User: The target is the translation elongation factor EFTu-like domain-containing protein, possibly one domain of it: MDNNKTKIGKITHFFDNILVAVLELTDGSVKIGDTIFIGQEETGFDQKVSSMQVDHQSVDEAKKGDEVGLKVDQAVKKGDIVYKV

The starting nanobody, numbered sequentially along its chain, is: QVQLQESGGGLVQAGGSLRLSCTTSGFTFSRSAMSWFRQAPGEEREFVGAIYLWLGSTDYADSVKGRFTISRDNAKNTFYLQMNSLKTEDTAVYYCAKGDIYTEGNKEEYLDYWGQGTQVTVSS

The two are predicted to dock like this:
């Protein structure tokens, strides 16, 4: 179903040398093992959440309001919207 | 005032180990990118490794992966370079450098502040 995803936040920065994005959780939460979609429907991609850091510590769940270091499978850009699938 | 001071350099035999320190002040350590670079005589300065302190993530040049490890002590505003299995090719002046929270630490031109360097000499 095309509309089975819920916005959780947006990408605010990307470190391409280590494939880590900064995810600002503006709308929802996310936990290890969730599937997320990053970007626009035609050019974005799905990935499983395998690693997250909040305030330099690994976390199993990040909540609305958190700024998250997120390991990403592919390059992303500032402004990309992130959804929980 | 931002200050960076390297220490721990010296002479070591090939195959040996050495630990460098970079003590910092004048900025919020935990929200910075911190890097090690090195420069051998007659060569360009090259990236060794970085730590993104707010993330806890590290990055290393291919030439040192598996031999060098970066760590930190937030209480002392200090980060370290543990150098194991040293080779004569590791002989250089080693510099620590600082960027802000979003600086890509492998890009020399984006690092705002630099230490004076510490000499590491690896003898055969």
């Amino acid at each position: 179903m095309d509309n089975n995803k819920t916005k959780i936040g947006k990408i605010t920065h990307f470190f391409d040398n280590i494939l880590v994005a900064v995810l600002e959780l503006t709308d929802g939460s996310v936990k290890i093992g969730d599937t997320i979609f990053i970007g626009q429907e035609e050019t974005g991609f799905d990935q499983k959440v395998s690693s997250m850091q909040v305030d330099h510590q690994s976390v199993d769940e990040a909540k609305k309001g958190d700024e998250v270091g997120l390991k990403v499978d592919q390059a992303v850009k500032k402004g990309d919207i992130v959804y929980k699938v | 005032q931002v200050q960076l001071q390297e220490s721990g350099g010296g002479l070591v035999q090939a195959g040996g180990s050495l630990r460098l320190s970079c003590t910092t002040s004048g900025f919020t350590f935990s929200r910075s990118a911190m890097s090690w670079f090195r420069q051998a005589p007659g060569e360009e300065r090259e990236f060794v490794g970085a730590i993104y302190l707010w993330l806890g993530s590290t990055d290393y040049a291919d030439s040192v992966k598996g031999r060098f490890t970066i760590s930190r002590d937030n209480a002392k505003n200090t980060f370290y370079l543990q150098m194991n299995s040293l080779k004569t090719e590791d002989t250089a002046v080693y510099y620590c450098a600082k960027g802000d929270i979003y600086t890509e630490g492998n890009k020399e031109e984006y690092l705002d502040y630099w230490g004076q360097g510490t000499q590491v000499t690896v003898s055969s």

Expert: All structures and binding changes here are computed predictions, unconfirmed by measurement.

User: The start is our reference, with no reliable pose to give contacts for its Arg31 in CDR1 or Tyr102 in CDR3. Is the R31H+Y102K candidate a stronger binder?

Expert: No, it is predicted to be weaker. Its placement is also uncertain, so contacts cannot explain why. The reference stays.

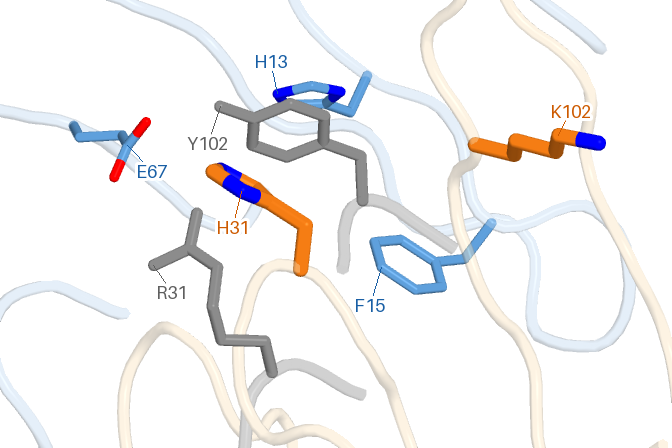
R31H+Y102K near target His13, Phe15 and Glu67, with the old binder overlaid on the new pose, old side chains gray, new ones orange and target residues blue. In every panel, a dashed line is a polar contact in that particular model; the text follows the consensus of the predictions, so the two can differ.

User: Binder Leu53, in CDR2, likewise has no assignable contacts. How would you characterise the impact of L53Y on the bound state?

Expert: The modelled bound state is greatly stabilised, and this candidate becomes the reference. Tyr53 makes a backbone hydrogen bond to target Gln53, lies against target His56 and hydrogen-bonds to that histidine's backbone. An aromatic ring with a hydroxyl probably suits this polar loop better than leucine does.

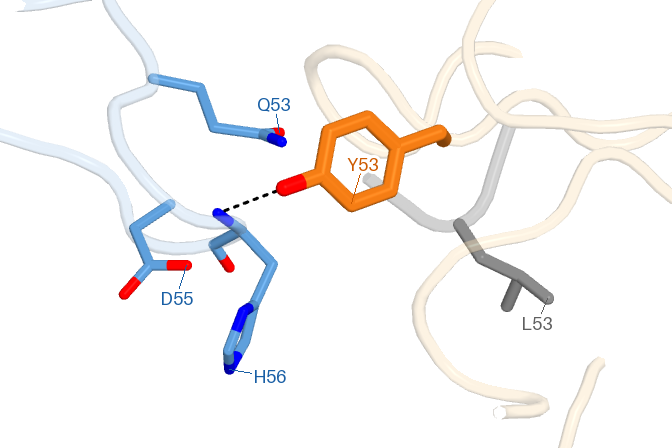
L53Y beside target Gln53, Asp55 and His56.

User: Asn106 in CDR3 only grazes target Asn17. Rate N106Y: helps, hurts, or neutral?

Expert: About neutral, by prediction. Tyr106 hydrogen-bonds to target Asp16 and rests against Asn17, but the added contacts bring no clear benefit, so the reference is unchanged.

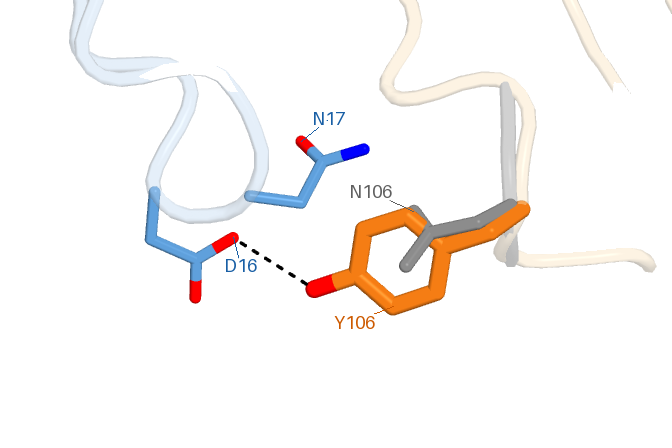
N106Y beside target Asp16 and Asn17.

User: Leu55 in CDR2 nestles among target Val20, Ser51, Met52, Gln53, Gly69, Leu70 and Lys71, with a backbone hydrogen bond to Gln53. Binder Tyr102 packs against and hydrogen-bonds to target His13 and Glu67. Tell me what L55V+Y102Q does to affinity.

Expert: It lowers predicted affinity sharply, leaving no dependable pose. Valine may be too short for leucine's pocket, and glutamine lacks tyrosine's ring, but their effects cannot be separated.

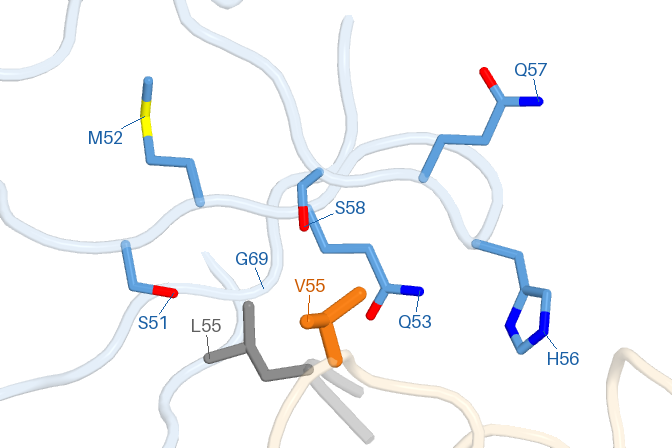
L55V among target Ser51, Met52, Gln53 and Gly69.

User: In CDR2, Trp54 covers target Phe15, Val22, Glu67, Val68 and Gly69, while Ser57 meets target Ile18. If W54F+S57I were made, would it lose grip?

Expert: Yes, its predicted grip would loosen greatly. Phe54 keeps only target Phe15, Val22 and Gly69. Ile57 still meets target Ile18, now joined by binder Asp59. The smaller ring's reduced coverage may contribute, though either edit could be responsible.

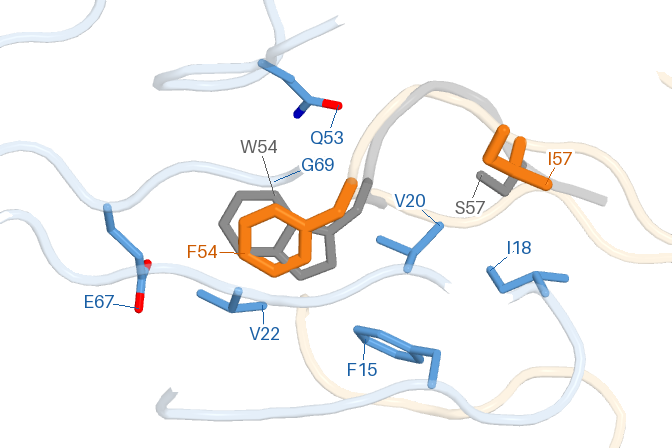
W54F+S57I near target Phe15, Ile18, Val22, Glu67 and Gly69.

User: Gly56 in CDR2 just brushes target Gln53. Might G56P be expected to bind more poorly?

Expert: Yes, much poorer binding is expected, with no settled pose. Glycine probably allows a backbone turn that rigid proline cannot adopt, positioning the neighbouring binder residues.

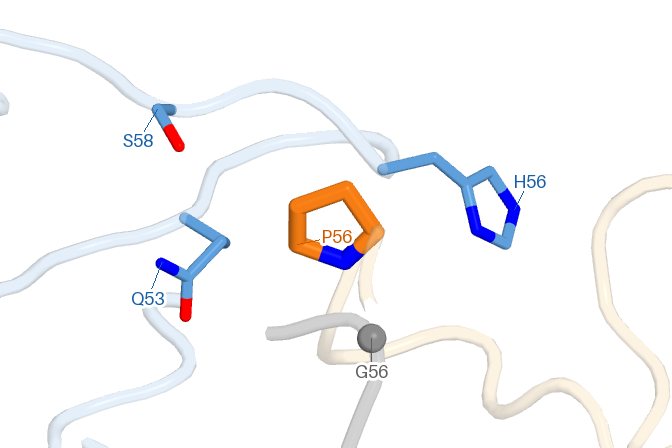
G56P near target Gln53, His56 and Ser58.

User: Binder Tyr102 lies against target His13 and Glu67, hydrogen-bonding to both. Is Y102T a stronger binder than the reference?

Expert: No, it is predicted to be far weaker. Thr102 retains the backbone hydrogen bond to target His13 but loses the packing and the bond to Glu67. That suggests tyrosine's ring and reach are what matter.

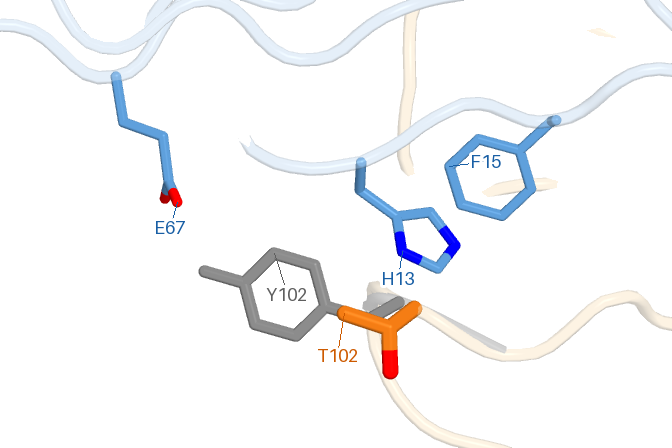
Y102T beside target His13, Phe15 and Glu67.

User: Thr58 in CDR2 scarcely reaches target Ile18. How does T58Y affect the bound state?

Expert: The computed bound state is strongly destabilised, and no reliable pose remains. Such a marginal contact does not explain this; perhaps the bulky ring disturbs CDR2's shape.

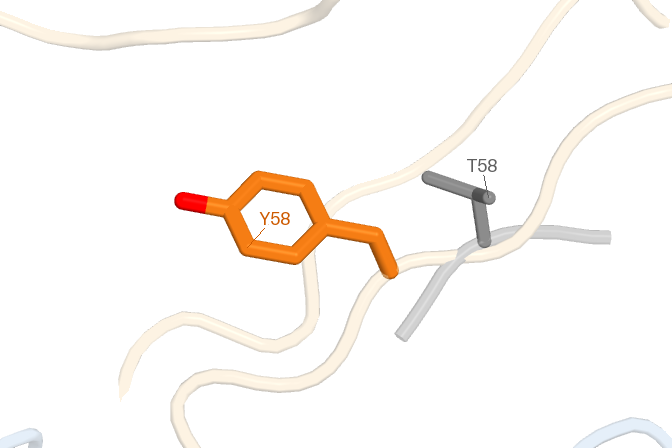
T58Y, with no target residue near enough to draw.

User: Binder Trp54 spans target Phe15, Val22 and the strand from Glu67 to Gly69. Does W54T help, hurt, or make no difference?

Expert: It hurts predicted binding badly, and the nanobody's placement becomes uncertain. Small, polar threonine probably leaves this largely hydrophobic surface uncovered.

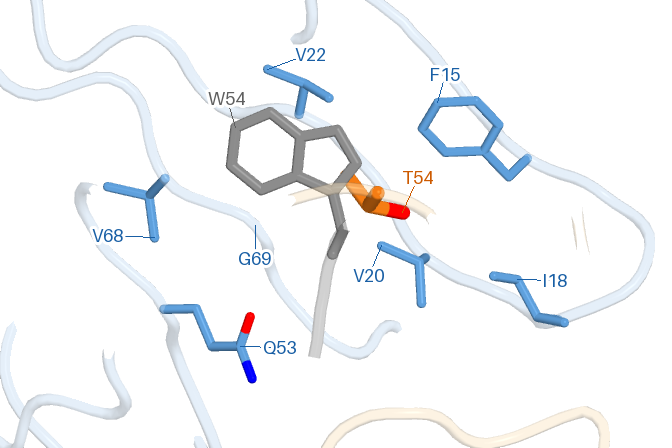
W54T near target Phe15, Val22, Val68 and Gly69.

User: Tell me what W54I, replacing the same tryptophan over that patch, does to affinity.

Expert: It lowers computed affinity steeply, again without a trustworthy pose. Hydrophobicity alone seems insufficient, since branched isoleucine cannot supply a broad, flat face.

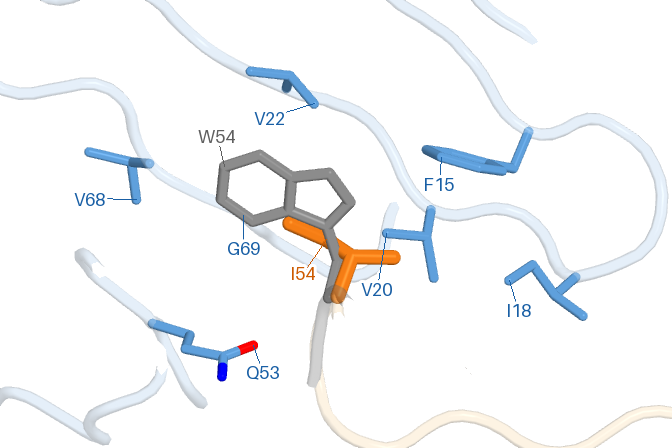
W54I near target Phe15, Val22, Val68 and Gly69.

User: If W54F alone were made at that patch, would the nanobody lose grip?

Expert: Yes, its modelled grip would loosen, though less than with threonine or isoleucine. Phe54 holds target Phe15, Val22, Glu67 and Gly69 but loses Val68, so a smaller aromatic appears to be a partial substitute. The larger loss with W54F+S57I suggests that S57I adds harm in that pairing.

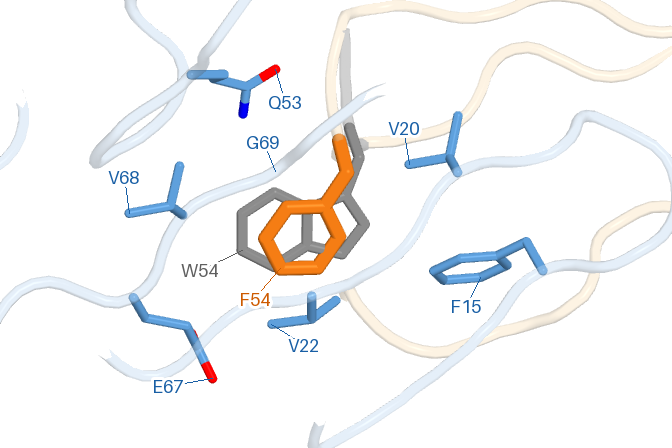
W54F beside target Phe15, Val22, Glu67, Val68 and Gly69.

User: Binder Leu55 occupies the pocket that includes target Val20, Met52 and Leu70. Might L55D bind more poorly?

Expert: Yes, far poorer binding is expected, with no well-defined pose. Burying a charge among those nonpolar groups is probably costly, even with target Lys71 nearby.

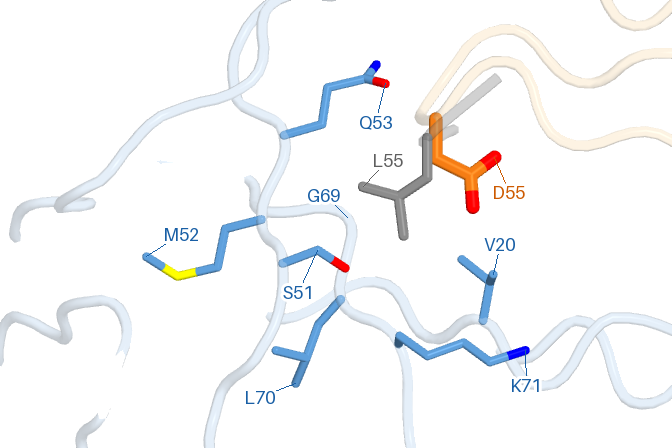
L55D overlaid on the reference pose, near target Val20, Met52, Leu70 and Lys71.

User: Binder Tyr53 engages target Gln53 and His56, while Trp54 covers the patch around target Phe15. Is Y53L+W54F stronger than the reference?

Expert: No, far weaker in the prediction, and it cannot be placed reliably. This fits the separate comparisons, which favor both tyrosine over leucine and tryptophan over phenylalanine. The reference still carries only L53Y.

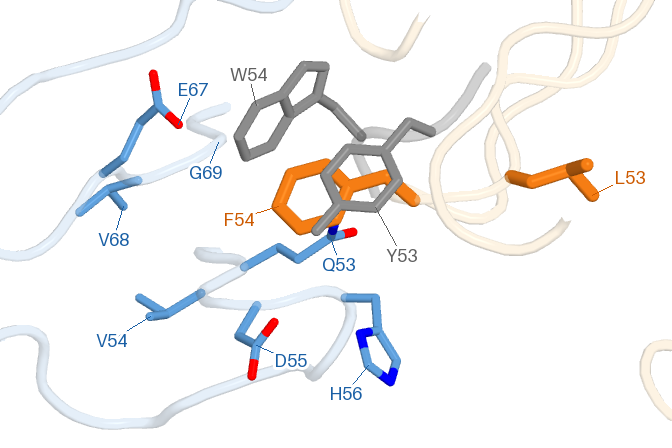
Y53L+W54F overlaid on the reference pose, near target Gln53, His56, Glu67 and Val68.

User: Met34 in CDR1 has no persistent target contact, and binder Asn106 skims target Asn17. How would you characterise the impact of M34I+N106Y on the bound state?

Expert: The predicted bound state is stabilised, and both edits enter the reference. Tyr106 hydrogen-bonds to target Asp16 and leans on Asn17. Elsewhere, binder Ser30 gains contact with target His56, binder Arg31 forms a salt bridge with target Glu67, and binder Asp59 meets target Ile18. Because N106Y alone is about neutral, Ile34 may help indirectly by repositioning CDR1, though whether it needs Tyr106 is unknown.

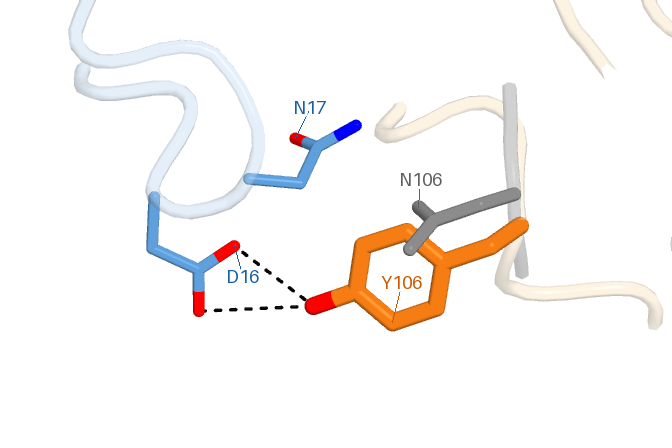
N106Y beside target Asp16 and Asn17.

User: Binder Tyr53 holds target Gln53 and His56, while Asp59 in CDR2 hydrogen-bonds to target Asn17 and touches Ile18. Rate Y53N+D59Q: helps, hurts, or neutral?

Expert: It hurts modelled binding severely, and no convincing pose emerges. Asparagine lacks the ring that meets target His56, and the longer, uncharged glutamine may fit target Asn17 poorly. Neither edit can be singled out.

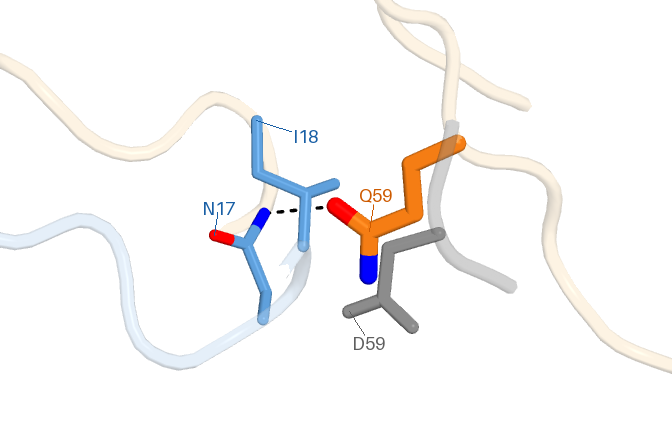
D59Q beside target Asn17 and Ile18.

User: Binder Arg31 pairs with target Glu67, and binder Tyr106 engages target Asp16 and Asn17. Tell me what R31L+Y106N does to affinity.

Expert: It lowers predicted affinity greatly, leaving the pose unresolved. Leucine cannot form the salt bridge, and asparagine probably falls short of target Asp16, but each edit's share is unknown.

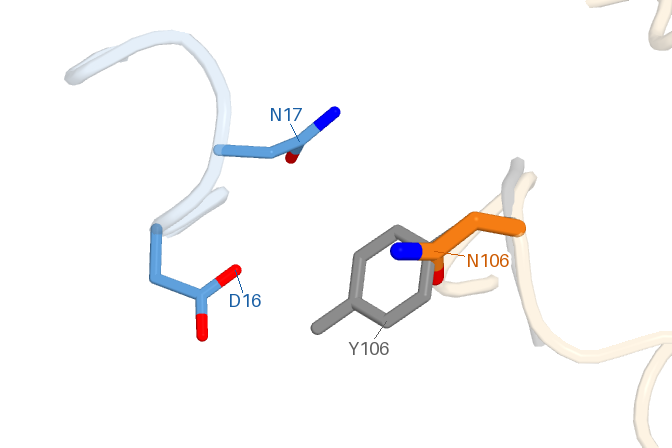
Y106N overlaid on the reference pose, beside target Asp16 and Asn17.

User: Which candidate is best overall?

Expert: The one carrying M34I+L53Y+N106Y, which has a confidently modelled interface and is predicted to bind far better than the start: QVQLQESGGGLVQAGGSLRLSCTTSGFTFSRSAISWFRQAPGEEREFVGAIYYWLGSTDYADSVKGRFTISRDNAKNTFYLQMNSLKTEDTAVYYCAKGDIYTEGYKEEYLDYWGQGTQVTVSS

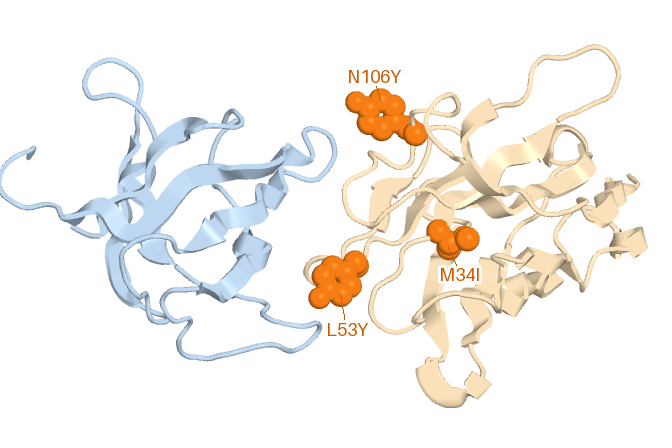
The final complex, with the target pale blue, the binder pale orange and the side chains of M34I+L53Y+N106Y as orange spheres.

User: What does this target want from a binder?

Expert: The predictions favor an interface centred on CDR2: tyrosine at 53 for packing and hydrogen bonding at target His56, tryptophan's broad ring at 54 over target Phe15 and Val22, and nonpolar leucine at 55 in the pocket by target Val20 and Leu70. In CDR3, they favor tyrosine at 102, long enough to engage target His13 and Glu67.

Around that core, binder Arg31 complements target Glu67, while binder Tyr52, Ser57, Asp59 and Tyr106 line the target loop from Asp16 to Ile18. Binder Ile34 and Tyr106 are favored together.

On the binder, the predictions argue against smaller side chains at 54 or 102, losing the ring at 53, and a negative charge at 55. They also disfavor proline at 56 and a bulky ring at 58, even though those positions hardly meet the target.